A phenylalanine on a helix of the target, a bacterial mRNA interferase, lies at the heart of the site this nanobody covers. A second phenylalanine follows it, and lysine and arginine side chains lie nearby.

Target sequence: MKEDWIYKRGDLYYANLNPYFGSEQGGTRPVLVLQNNVGNFFCPTLIVAPLTSKWIKKKEQPTHYALESVPELGLKSVVLLEQIKTIDKRRVLSYIGRVSREEMRAIDDALQVSLDIHIPEEMEAP

Starting nanobody: QVQLQESGGGLVQAGGSLRLSCAASGSDVSNTLMGWYRQAPGKQREFVAISYLEGTKYAGSVKGRFTISRDNAKNTVYLQMNSLEPEDTAVYYCNVYIRNEEYWGQGTQVTVSA

All structures and binding effects here are computed predictions, and experiments might show something different. Numbering runs sequentially along each chain and follows no antibody scheme.

At the start, binder L33, F47, I50 and Y97 surround that phenylalanine, target F41, while binder I50 and Y52 meet target F42. Binder E101 and E102 form salt bridges with target R101 and K8, respectively. Each variant is built on the template, the best design so far.

## Variant 1

The swaps are G55->N in CDR2 and Y97->I and E102->P in CDR3. G55 grazes target F42, Y97 hydrogen-bonds to target K8 and lies against K8, N37 and F41, and E102 pairs with that lysine. Predicted affinity is far lower. No reliable pose emerges, and losing both partners of target K8 is one plausible cause.

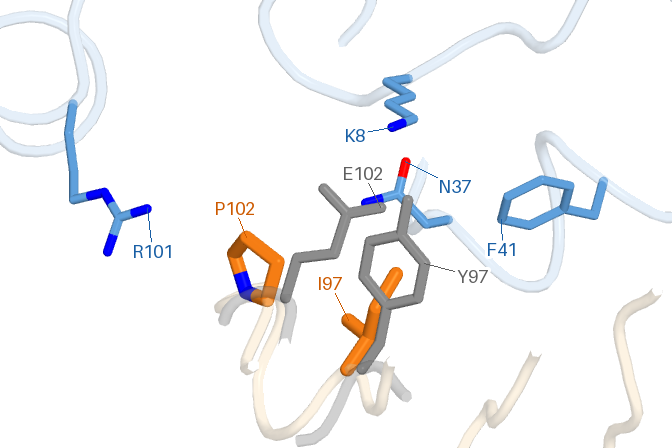
Y97->I and E102->P, with old side chains gray, new ones orange, and target K8, N37, F41 and R101 blue. Throughout, dashed lines are the polar contacts of just the one model drawn; only those that persist from model to model count as bonds in the text.

## Variant 2

E102->D shortens the CDR3 acid that pairs with target K8. The variant comes out behind in the prediction. D102 keeps the salt bridge and binder E101 gains one with target R105, but binder Y97 loses its hydrogen bond and packing with target K8. The shorter acid may draw the lysine away from the tyrosine.

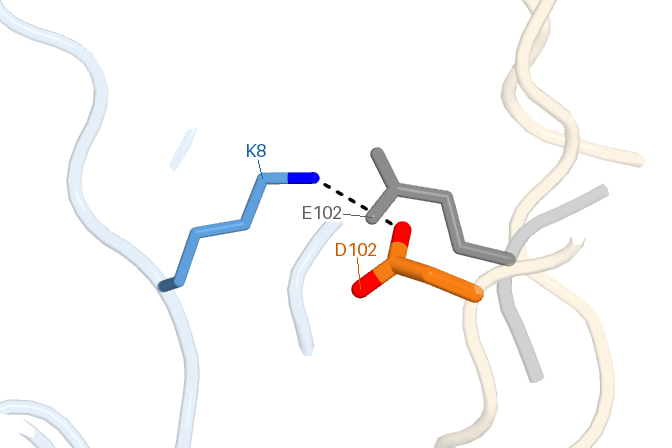
E102->D beside target K8.

## Variant 3

S51->Y puts a ring at a CDR2 position with no lasting target contact. By the model, this variant is less likely to bind. The tyrosine finds no steady partner either, so the contacts leave the drop unexplained.

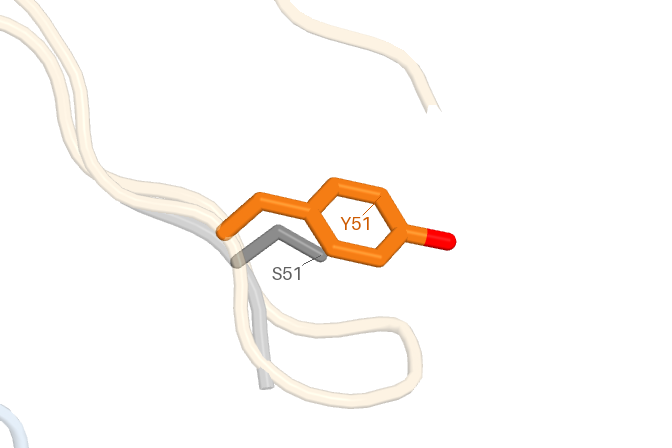
S51->Y, with no target residue near enough to draw.

## Variant 4

Y58->K changes a CDR2 residue that brushes target D4, and N100->F changes a CDR3 residue with no consistent contact. A weaker binder is expected. The placement of the nanobody becomes uncertain, and neither swap can be singled out.

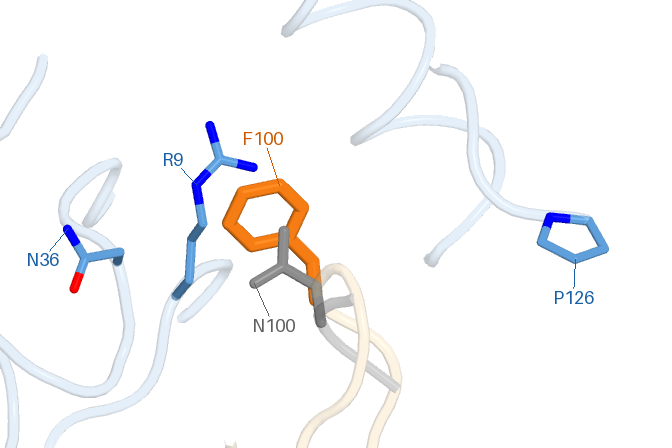
N100->F near target R9, N36 and P126.

## Variant 5

L33->M in CDR1 comes with T56->P in CDR2. L33 rests on target N37, V38 and F41, while T56 only skims target F42. Predicted affinity is lower, with no dependable pose. Methionine may fit less snugly than branched leucine, or proline may strain the loop.

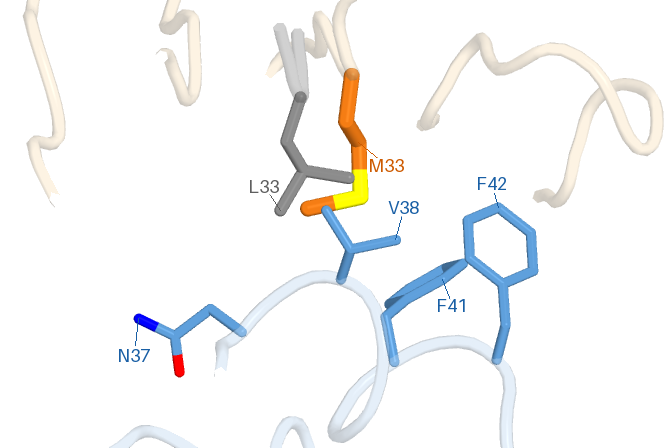
L33->M among target N37, V38, F41 and F42.

## Variant 6

This variant combines Y52->L, G55->P and N100->L. In CDR2, Y52 covers target V38 and F42, and G55 just reaches the latter; N100 has no stable partner. The result is far inferior by the score and has no settled binding mode. Loss of the aromatic ring or a stiffened CDR2 backbone could be responsible.

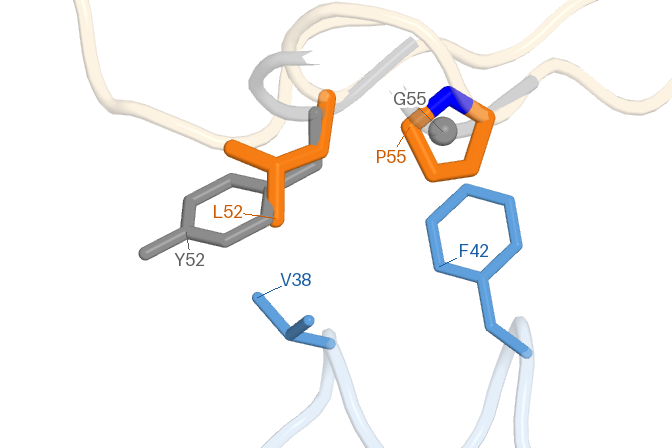
Y52->L and G55->P beside target V38 and F42.

## Variant 7

I50->R and T56->D add charges to CDR2, where I50 sits against target F41 and F42 and T56 grazes the second ring. The variant is far less likely to bind, by the model, and cannot be placed with confidence. Burying a charged arginine against phenylalanines is probably costly, though the aspartate may contribute.

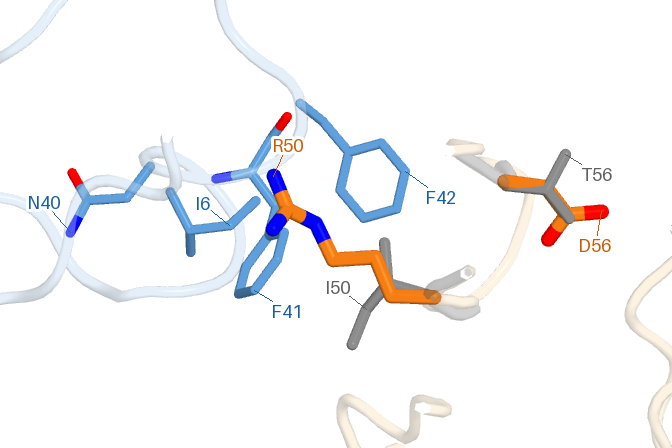
I50->R and T56->D, laid onto the template's pose, with target I6, N40, F41 and F42.

## Variant 8

Y97->D and E102->D change both CDR3 partners of target K8. Y97 also leans on target N37 and F41. The pair comes out ahead in the prediction and becomes the template.

Both aspartates form salt bridges with target K8, and D97 hydrogen-bonds to target N37. Since E102->D alone falls behind, Y97->D makes the difference in this background. A second carboxylate beside the lysine seems to outweigh the lost ring packing.

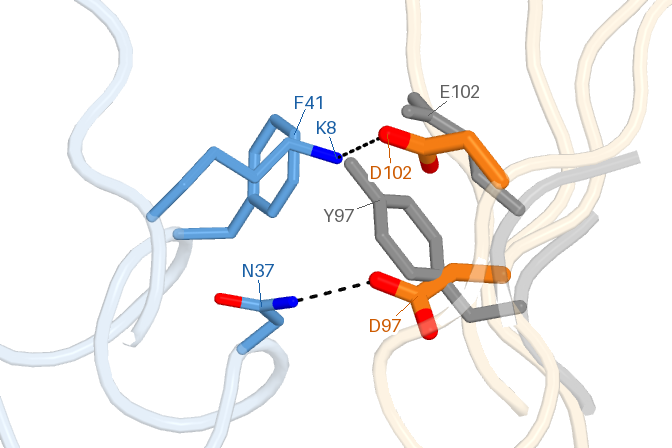
Y97->D and E102->D with target K8, N37 and F41.

## Variant 9

G55->L adds a side chain where CDR2 hardly reaches target F42. Predicted affinity is higher, and the swap is carried forward. L55 now presses against that ring, as does binder K57. The leucine likely helps by shielding more of its nonpolar surface from water.

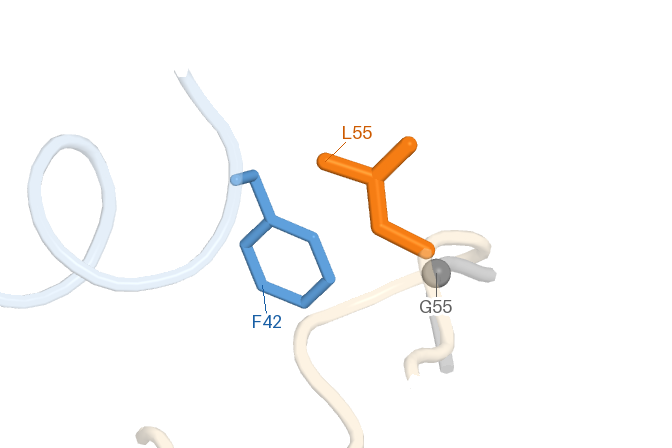
G55->L next to target F42.

## Variant 10

The swaps are V29->F in CDR1 and L53->K and K57->L in CDR2. Only K57 engages the target steadily: it hydrogen-bonds to the backbone of target F41, touches F42 and sits near the like charge of K89. The variant is expected to be a stronger binder, and all three swaps enter the template.

L57 lies against target F41 and F42, and binder N100 gains contact with target R9, while binder F29 and K53 stay out of steady contact. Trading charge repulsion for nonpolar packing is a reasonable explanation, but K57->L is not tested alone.

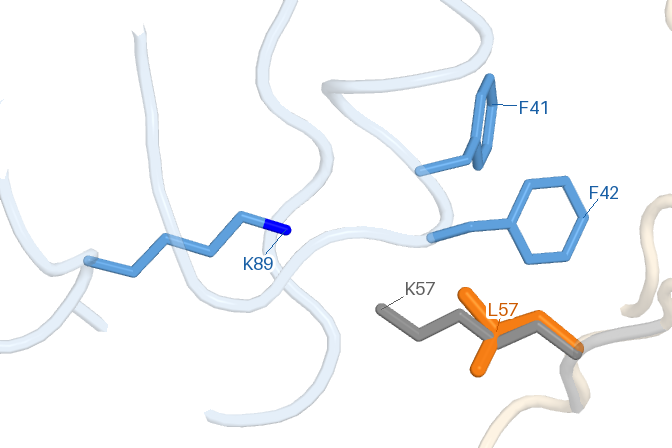
K57->L with target F41, F42 and K89.

## Variant 11

T56->G accompanies D97->W. T56 brushes target F42, while D97 pairs with target K8 and hydrogen-bonds to N37. The variant falls far behind in the prediction. W97 touches target N37 but offers no salt bridge. Binder I50 loses target F42, and binder N100 loses its packing with target R9 and a hydrogen bond to N37. The bulky indole may displace its neighbors, though glycine could also loosen CDR2.

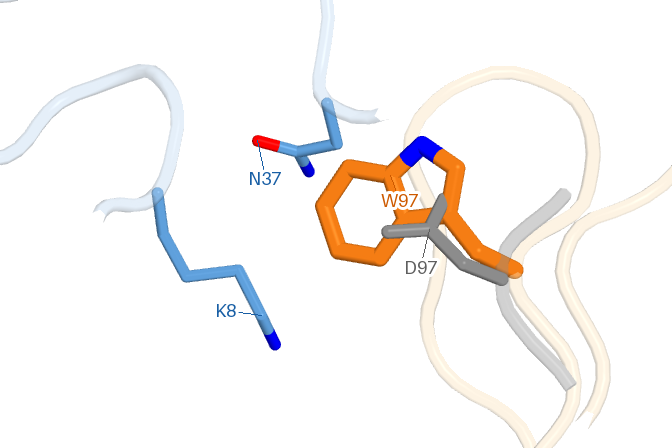
D97->W beside target K8 and N37.

## Variant 12

Here L55->V, D97->L and N100->S come together. L55 covers target F42, D97 engages target K8 and N37, and N100 rests on target R9 while hydrogen-bonding to N37, backbone included. Predicted affinity is much lower, and no trustworthy pose results. Each swap could remove a contact, through lost reach or lost charge.

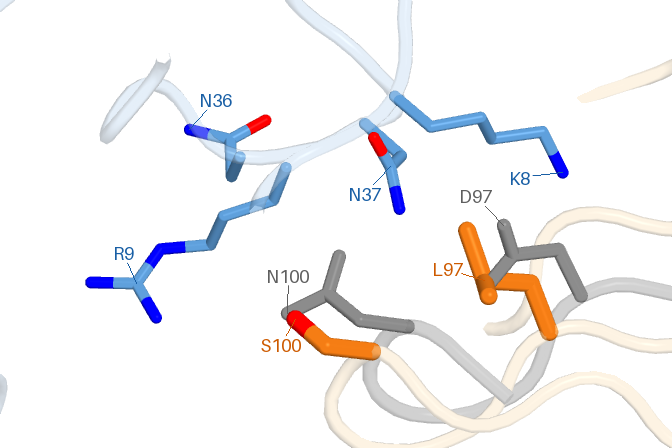
N100->S and D97->L near target K8, R9, N36 and N37.

## Variant 13

Y52->M, T56->R and N100->Y replace, in turn, the ring over target V38 and F42, a marginal neighbor of target F42, and the amide bonded to target N37. A much weaker binder is expected. With the pose unresolved, lost aromatic packing and lost hydrogen bonds are only candidate explanations.

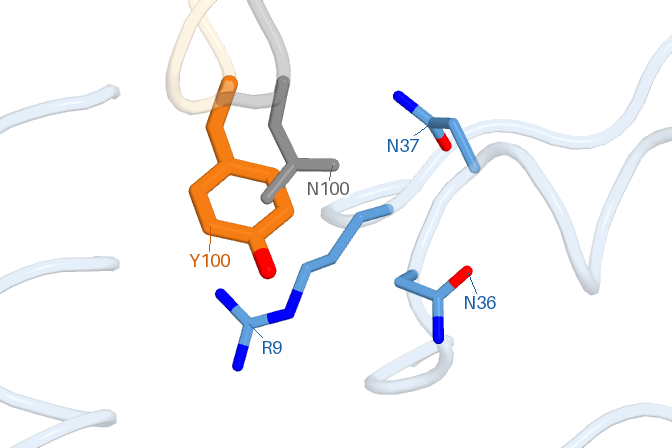
N100->Y near target R9, N36 and N37.

## Variant 14

L57->K restores the original lysine, alongside N100->L and E101->D. L57 contacts target F41 and F42, N100 meets target R9 and N37, and E101 lies along target R101 in a salt bridge. The variant is inferior by the score.

K57 regains its bond to the target F41 backbone but again sits near target K89. L100 merely grazes target R101, and D101 keeps the salt bridge without the packing. Any of these changes may contribute.

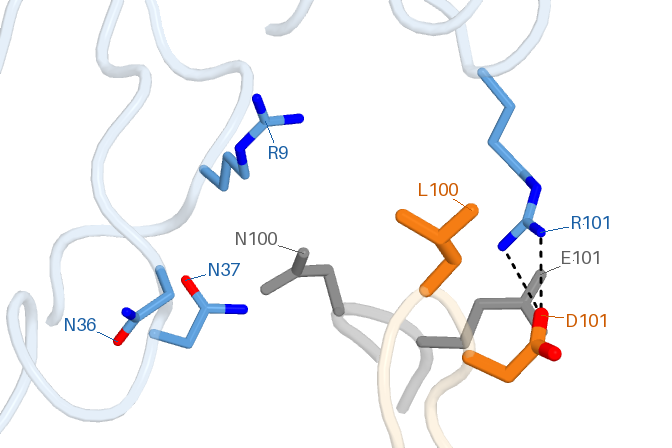
N100->L and E101->D with target R9, N36, N37 and R101.

## Variant 15

Y52->T shrinks the CDR2 residue lying over target V38 and F42. By the model, binding is far less likely. T52 still touches both, but binder I50 loses contact with target F42. The large ring probably provides coverage and holds the neighboring packing in place in a way threonine cannot.

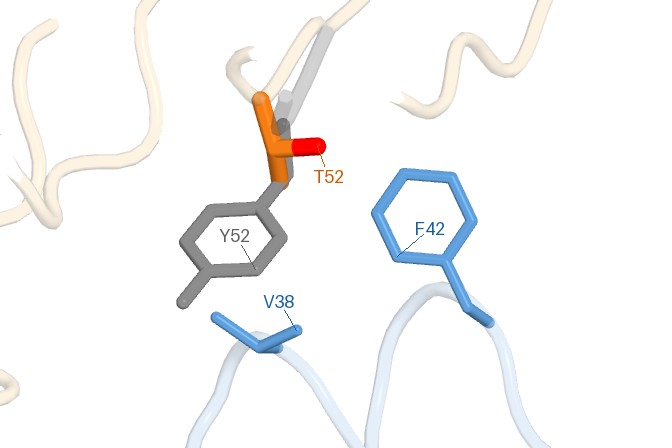
Y52->T against target V38 and F42.

## Variant 16

L33->W enlarges the CDR1 residue nestled among target N37, V38 and F41. It comes out far behind in the prediction, without a convincing pose. The space that holds leucine is probably too tight for tryptophan.

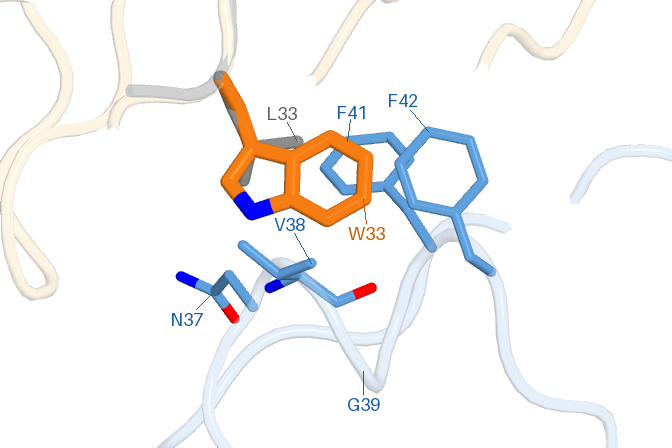
L33->W, overlaid on the template's pose, with target N37, V38, G39, F41 and F42.

## Variant 17

A59->G trims a CDR2 residue that skims target D4, and E101->Y replaces the acid paired with target R101. Predicted affinity is about unchanged, and the template stays. G59 still skims its neighbor, and Y101 lies against the arginine without a salt bridge. Ring packing may make up for the lost charge pair.

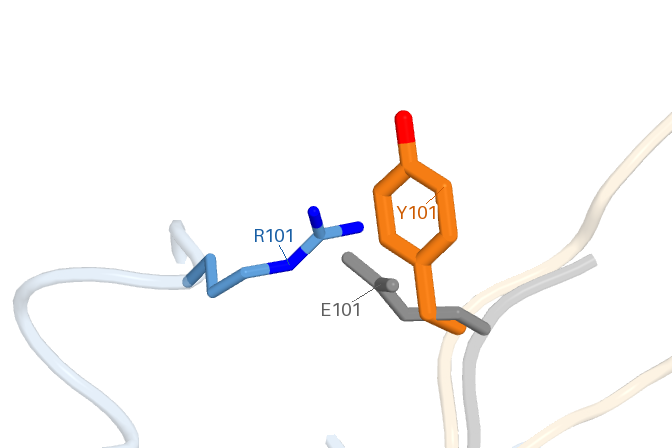
E101->Y beside target R101.

## What this target wants

The best design is variant 10, which carries V29->F, L53->K, G55->L, K57->L, Y97->D and E102->D. Its predicted affinity is far higher than the starting nanobody's, and its interface is modelled with confidence.

Final sequence: QVQLQESGGGLVQAGGSLRLSCAASGSDFSNTLMGWYRQAPGKQREFVAISYKELTLYAGSVKGRFTISRDNAKNTVYLQMNSLEPEDTAVYYCNVDIRNEDYWGQGTQVTVSA

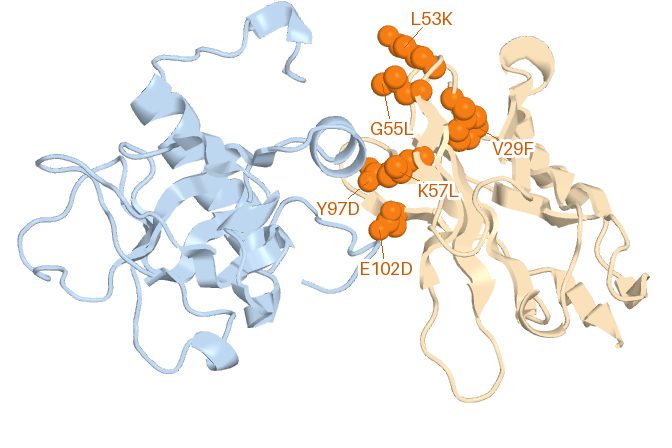
The final complex, with the target pale blue, the binder pale orange and side chains that differ from the start as orange spheres.

The predictions favor a nonpolar cover over target V38, F41 and F42, made of binder L33, F47, I50, Y52, L55 and L57. Single swaps give the clearest evidence, favoring leucine over tryptophan at 33, tyrosine over threonine at 52, and leucine over glycine at 55.

On the polar side, they favor binder D97 and D102 together around target K8, with the small amide of binder N100 bonding to target N37, although N100 is never changed alone. The backbone of binder G60 bonds to target D4. Binder position 101 appears to accept either glutamate or tyrosine against target R101.

The predictions disfavor shortening binder E102 while Y97 remains, and a tyrosine at 51. With less certainty, because those swaps come in groups, they also disfavor positive charge at binder positions 50 and 57 and nonpolar replacements at 97 and 100.